User: What surface does the binder cover? The target is a bacterial relaxase/mobilization nuclease domain-containing protein, and the binder is a nanobody.

Target: MVLIKCKKCSDGFHSNYLYNALDYLHDKEKQLHLGGFGVDPYDLDKTYKQMQFVKNYFHKTQENPLIHFIISFGDEVRKYEKAKAYAVLISTVFKCRYQLIWAVHQKKRGDSLFHIHIIINSVSFVDGKLYDSSKENLSKFCDEVERITGTGCRYYFAGYYSTDDV

Starting nanobody: EVQLVESGGGLVQAGGSLRLSCAASGSISSDNMMGWYRQAPGKQRVVVASILSSGYGVYSNSVKGRFTISRDNAKNTVYLQMNSLKPEDTAVYYCWLLDIRGNEYWGQGTQVTVSS

Predicted starting complex, target first:
Amino acid sequence: MVLIKCKKCSDGFHSNYLYNALDYLHDKEKQLHLGGFGVDPYDLDKTYKQMQFVKNYFHKTQENPLIHFIISFGDEVRKYEKAKAYAVLISTVFKCRYQLIWAVHQKKRGDSLFHIHIIINSVSFVDGKLYDSSKENLSKFCDEVERITGTGCRYYFAGYYSTDDV
Amino acid sequence: EVQLVESGGGLVQAGGSLRLSCAASGSISSDNMMGWYRQAPGKQRVVVASILSSGYGVYSNSVKGRFTISRDNAKNTVYLQMNSLKPEDTAVYYCWLLDIRGNEYWGQGTQVTVSS
Repeated sequence: MVLIKCKKCSDGFHSNYLYNALDYLHDKEKQLHLGGFGVDPYDLDKTYKQMQFVKNYFHKTQENPLIHFIISFGDEVRKYEKAKAYAVLISTVFKCRYQLIWAVHQKKRGDSLFHIHIIINSVSFVDGKLYDSSKENLSKFCDEVERITGTGCRYYFAGYYSTDDV
Repeated sequence: EVQLVESGGGLVQAGGSLRLSCAASGSISSDNMMGWYRQAPGKQRVVVASILSSGYGVYSNSVKGRFTISRDNAKNTVYLQMNSLKPEDTAVYYCWLLDIRGNEYWGQGTQVTVSS
């Protein structure tokens, strides 16, 4: 079973929430590979500036800055290369509308050897509309992940970012 | 820029085989992903198989065990060996390349028709 955790920022937006979330994906002790669409994923400061540019262009710097997806595979993915291939394919679901960065993180313990992290800019570069994390859209995302992986997929809201979570 | 040229499509009887090829030309980073998508009439374009520069391939459930993806990095060419073809495999097949910077490139498409 593939499991998608959906997190977004809710409480007292701080200018650092986006930067801190991006910095988390760059965690050198966990991170095995980075990628992205519409950003330079290997340069944290540049990624941040590229995402802020789109938010400024559409006048949405005071809105929820990001959506963070955490994808775990249980025993379905035991090789790094499979996790990387799935990270690339799964991330393409958003590429036509949202800038994003993704990371493959290695886990030493728990129910999955690898997690895929995807952070999208909440503000679409197409029209400035915020990503709608409705049940309908998250179910559609799960359907795409199921099609890509061939494994049943479920999602849930893992809560909102706070300074304690980042 | 990158250009992709597919070949090997055509008409085949159910149970038959085809081999698709796609040659990439232009400025191609060494770390990329190549693959094949297909689009049946009235449906969305969906991934069939994809392959990392390392040679590690992944497949959709509908083609696992029947299709094999491979690549020749020296030629920047990806191949799809399609065995045990079914009428539901009928679609336009598109070559796809995603480079390390996230730039995506598509071929023009090649028709595969599987008659019963």

Model: Mainly a helix, where the target's hydrophobic Ala85, Val88 and Leu89 lie between charged Glu81, Lys84 and Lys95. The site extends to Phe37 on a strand and to the region around Arg147. All structures and binding outcomes here are computed, not measured. Numbering runs sequentially along each chain.

User: The starting nanobody is our template. If it acquires phenylalanine in place of Asp99 and glycine in place of Asn103, which way does binding move?

Model: Sharply upward, the predictions say. Neither CDR3 position touches the target steadily, before or after, but the binder's Ile100 now meets target Val88, and its Arg101 meets Tyr42. The mutations may help the loop settle. This candidate becomes the template.

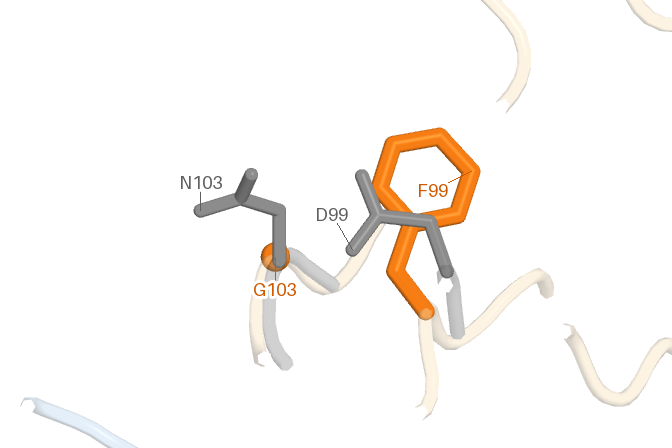
Phenylalanine in place of Asp99 and glycine in place of Asn103, with old side chains gray and new ones orange; target residues, blue elsewhere, are too distant to appear. In every panel, a dashed line is a polar contact in that particular model; only those that persist from model to model count as bonds in the text.

User: Claim: a candidate with proline in place of Ser50, arginine in place of Gly102 and arginine in place of Glu104 binds about as well as the template. True or false?

Model: False; predicted binding is far worse. Pro50 rests against target Leu89, and Arg102 only grazes Lys95. Arg104 trades glutamate's salt bridge with Lys95 for a hydrogen bond to Thr92. The pose shifts, breaking the salt bridge from binder Asp31 to Lys84. Added positive charge near Lys95 may be unwelcome.

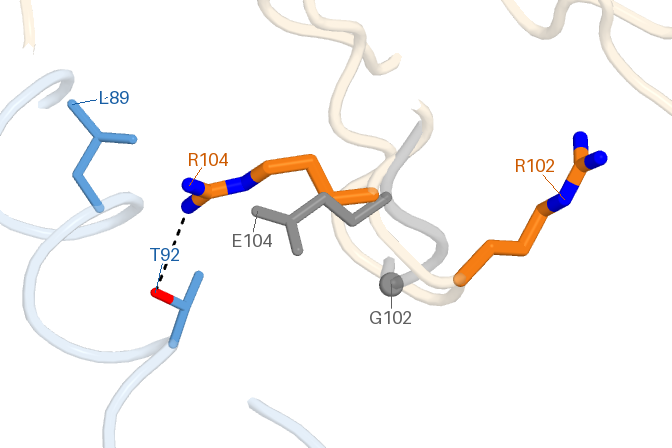
Arginines in place of Glu104 and Gly102, with target Leu89 and Thr92.

User: So if I introduce asparagine in place of Asp31 and phenylalanine in place of Tyr56, does binding go down?

Model: Yes, it is predicted to drop steeply. Asp31 pairs with target Lys84 and hydrogen-bonds to His33; neutral asparagine does neither. Phe56 keeps tyrosine's contacts with Glu81 and Lys82, so the lost charge is the more visible suspect, though the missing hydroxyl could matter too.

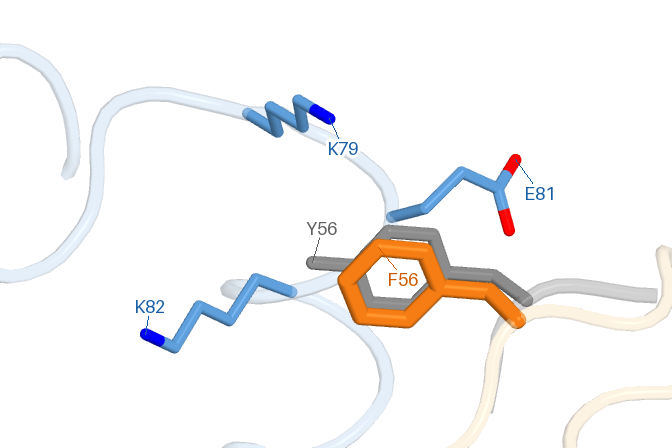
Phenylalanine in place of Tyr56, with target Lys79, Glu81 and Lys82.

User: Suppose the template takes phenylalanine in place of Met33, phenylalanine in place of Tyr56 and serine in place of Arg101. Where does binding go?

Model: Far downward, most likely. Both phenylalanines keep their predecessors' partners, with Phe33 against target Ala85, Val88 and Leu89. Little Ser101 loses Tyr42. That loss, or a rigid ring fitting the helix less well than flexible methionine, could contribute.

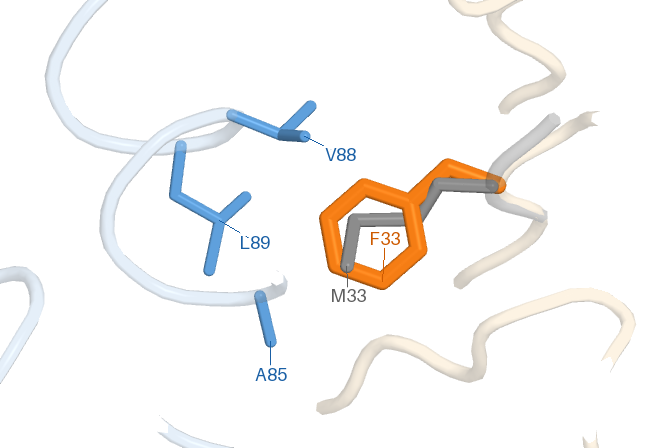
Phenylalanine in place of Met33, with target Ala85, Val88 and Leu89.

User: True or false: valine in place of Ser54 with isoleucine in place of Val58 leaves binding about equal?

Model: False; modelled binding is much weaker. The nanobody docks differently: position 54 moves from beside target Glu81 to Leu89, and 58 from Ala85 to His33 and Lys84. The original arrangement may not accommodate these larger, greasier side chains.

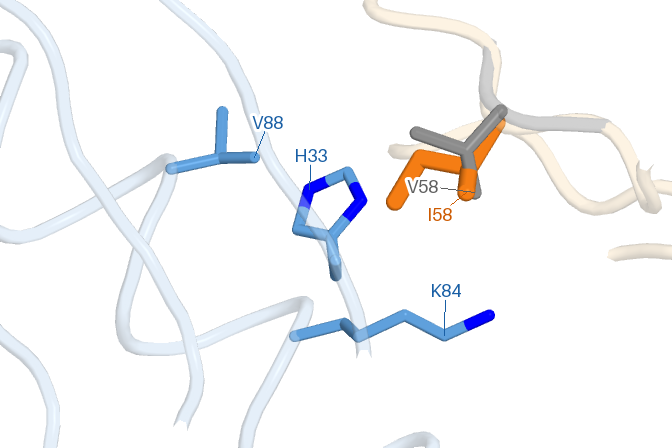
Isoleucine in place of Val58, with target His33, Lys84 and Val88.

User: Does binding fall with tyrosine in place of Asp31, glutamate in place of Tyr56 and leucine in place of Ile100?

Model: Yes, heavily in the predictions, and no reliable pose emerges. Tyrosine cannot supply the charge for target Lys84, and glutamate could repel Glu81. Leucine also reshapes a residue that touches target Val88 and Trp102 and shares a backbone hydrogen bond with Gly36.

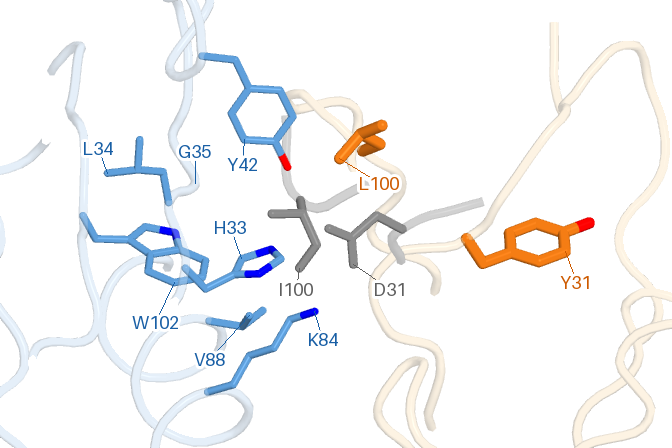
Leucine in place of Ile100 and tyrosine in place of Asp31, with target His33, Lys84, Val88 and Trp102.

User: Imagine leucine in place of Asp31 and glutamine in place of Leu52. Which direction then?

Model: Strongly downward, by prediction, with the binder's placement uncertain. The template's Leu52 lies against target Glu81, Lys84 and Ala85. Making it polar while removing Asp31's charge plausibly undermines both holds on Lys84.

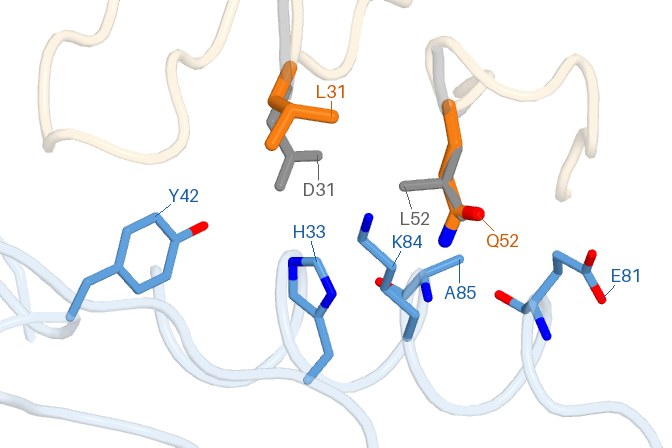
Glutamine in place of Leu52 and leucine in place of Asp31, with target His33, Glu81, Lys84 and Ala85.

User: Claim: threonine in place of Leu52, threonine in place of Ser54 and alanine in place of Gly102 make little difference. True?

Model: False; computed binding is far poorer. Both threonines hydrogen-bond to target Glu81, but leucine's contacts with Lys84 and Ala85 vanish. Ala102 loses glycine's light touch on Gly36 and Phe37. The new polar bonds apparently cannot make up for the lost fit.

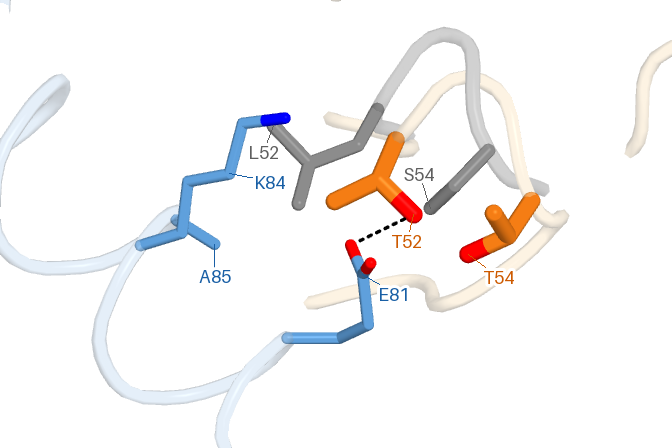
Threonines in place of Leu52 and Ser54, with target Glu81, Lys84 and Ala85.

User: If I introduce asparagine in place of Phe99 and valine in place of Ile100, does binding drop?

Model: No, it is expected to hold steady. Position 99 still has no stable partner. Val100 keeps target Trp102 but loses Val88 and the backbone bond to Gly36. Those contacts and the ring at 99 seem dispensable here. The template stays.

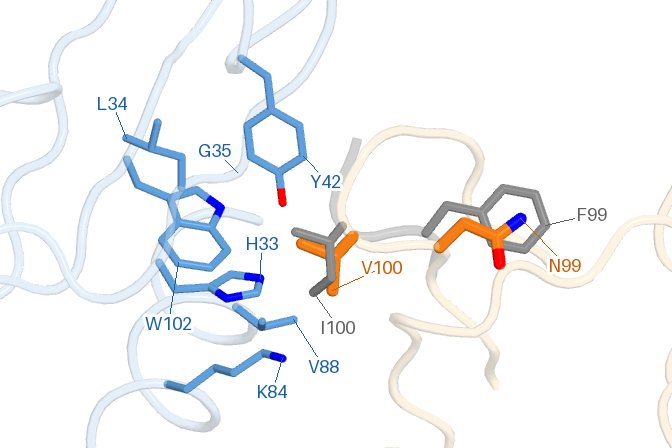
Valine in place of Ile100 and asparagine in place of Phe99, with target Gly35, Val88 and Trp102.

User: Where would isoleucine in place of Leu52 and proline in place of Ile100 take binding?

Model: A long way down, most likely. Ile52 loses target Lys84, while Pro100 keeps Gly36 and Trp102 but loses Val88. Since the valine candidate tolerates losing Val88, the altered branching at 52 or proline's rigidity is a likelier cause.

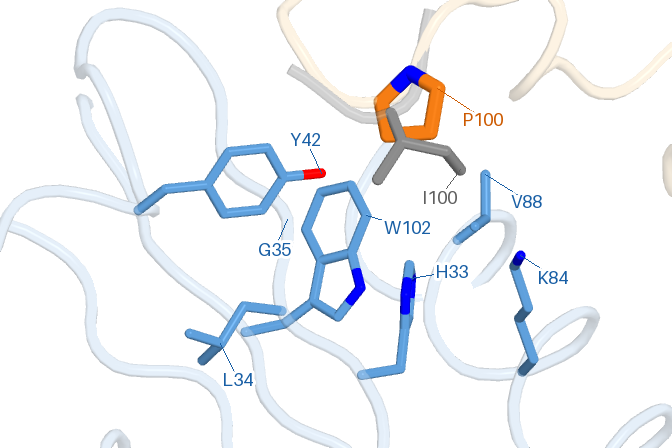
Proline in place of Ile100, with target Gly35, Val88 and Trp102.

User: Claim: glutamine in place of Met33, alanine in place of Leu98 and valine in place of Arg101 leave binding level. True or false?

Model: False; predicted binding is better. Gln33 gives up target Leu89 but keeps Ala85 and Val88, adding a hydrogen bond to Ala85's backbone. Ala98 releases Phe37, and Val101 touches Pro41 as well as Tyr42. The binder's framework residues Gln44 and Val47 gain Arg147 and Ile148, suggesting that it seats a little differently. This is the new template.

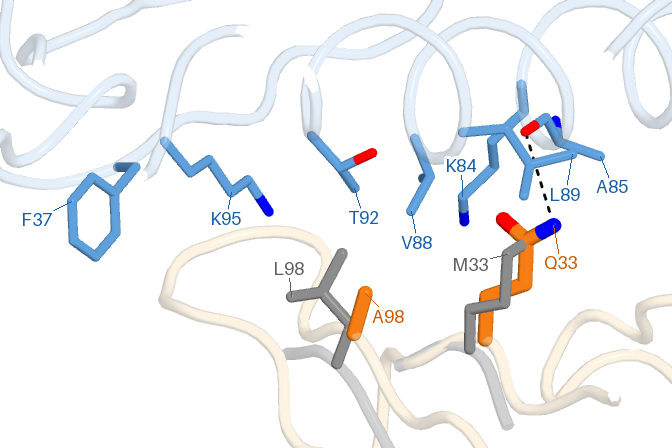
Glutamine in place of Met33 and alanine in place of Leu98, with target Phe37, Ala85, Val88 and Leu89.

User: So with tyrosine in place of Ser54 and phenylalanine in place of Gly102, does binding go down?

Model: Yes, modelled binding plunges, leaving no dependable pose. Ser54 only brushes target Glu81, but Gly102 now hydrogen-bonds through its backbone to Gly36 and Lys95. So close an approach probably leaves no room for a ring.

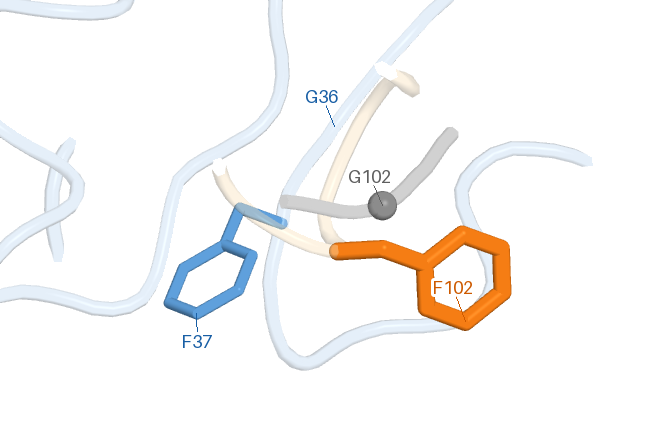
Phenylalanine in place of Gly102, with target Gly36 and Phe37.

User: Suppose methionine in place of Gln33, leucine in place of Ala98 and arginine in place of Gly103. Up or down?

Model: Down, the predictions suggest. Met33 and Leu98 recover target Leu89 and Phe37, while Arg103 finds no steady partner. The backbone bond to Ala85 goes, as do the framework's new contacts with Arg147 and Ile148. Bulk at 98 or 103 may hinder the seating.

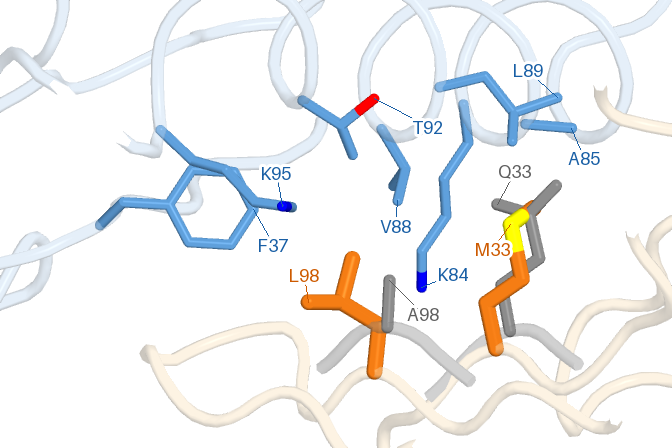
Methionine in place of Gln33 and leucine in place of Ala98, with target Phe37, Ala85, Val88 and Leu89.

User: True or false: methionine in place of Gln33 with arginine in place of Val101 binds about like the template?

Model: True, about equally in the predictions, so the template stays. Met33 regains target Leu89, and Arg101 trades Pro41 for a salt bridge with Asp40. The same framework contacts disappear, so they seem inessential. This candidate differs from the previous template only by Ala98, which indirectly suggests that alanine accounts for much of that earlier gain.

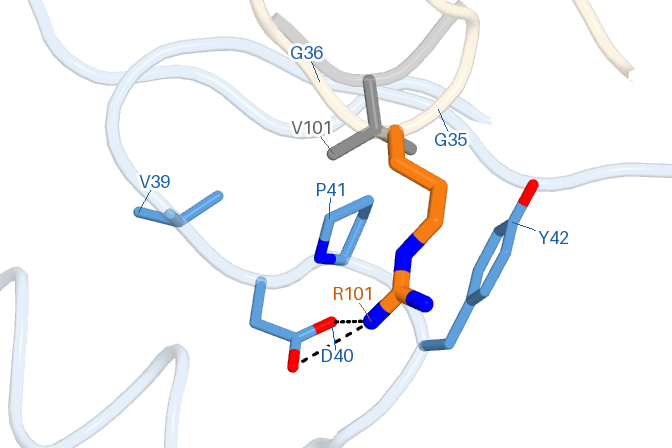
Arginine in place of Val101, with target Asp40, Pro41 and Tyr42.

User: If I introduce phenylalanine in place of Gln33 and serine in place of Val101, does binding fall?

Model: Yes, predicted binding falls sharply, and the pose is unresolved. A ring may crowd target Ala85 and Val88, and serine offers Pro41 and Tyr42 little surface. These two residues appear together in both candidates that carry them, so their effects cannot be separated.

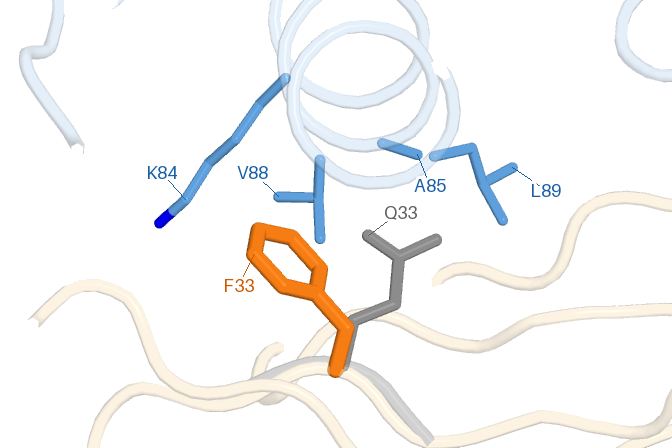
Phenylalanine in place of Gln33, with target Ala85, Val88 and Leu89.

User: And with lysine in place of Gln33 and leucine in place of Val101, which way does binding move?

Model: Steeply downward, most likely, without a trustworthy pose. Lysine would put a charge on the target's hydrophobic patch near Lys84. Leucine might fit poorly by Pro41 and Tyr42, though size alone is an unlikely reason, since arginine is tolerated there.

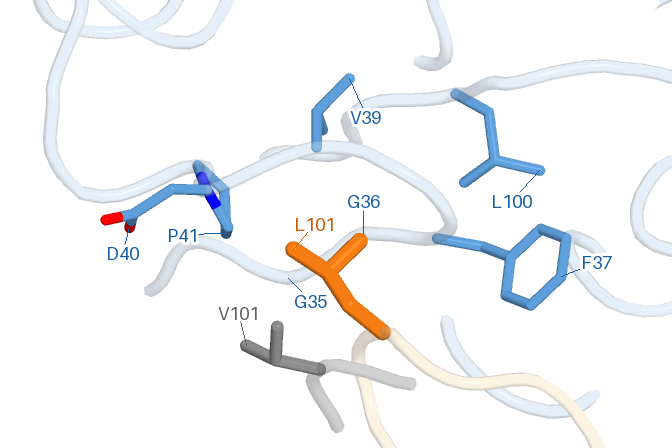
Leucine in place of Val101, with target Val39, Asp40 and Pro41.

User: Which design comes out best, and what does this target want?

Model: The template carrying Gln33, Ala98, Phe99, Val101 and Gly103, which has a confidently modelled interface and is predicted to bind far better than the start.

Best design: EVQLVESGGGLVQAGGSLRLSCAASGSISSDNQMGWYRQAPGKQRVVVASILSSGYGVYSNSVKGRFTISRDNAKNTVYLQMNSLKPEDTAVYYCWLAFIVGGEYWGQGTQVTVSS

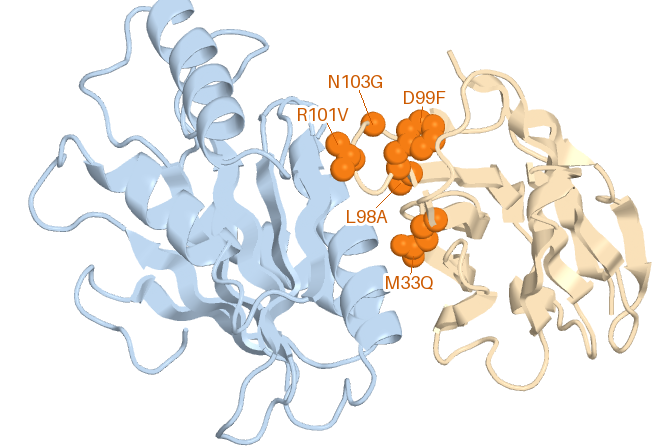
The whole final complex, target pale blue and binder pale orange, with side chains that differ from the start as orange spheres.

Along the target's helix, the predictions favor a negative charge at binder position 31 for Lys84, leucine at 52 against Glu81, Lys84 and Ala85, tyrosine at 56 by Lys82, and flexible, uncharged glutamine or methionine at 33 over Ala85 and Val88.

In CDR3 they favor alanine at 98, isoleucine or valine at 100 against target Trp102, valine or arginine at 101 against Tyr42, and glycines at 102 and 103, letting the backbone approach Gly36.

They disfavor removing Asp31's charge, replacing Leu52 or Tyr56, enlarging Ser54 or Gly102, placing a ring or lysine at 33, and adding positive charge near target Lys95. These mutations all come in combinations, so each individual warning remains an inference.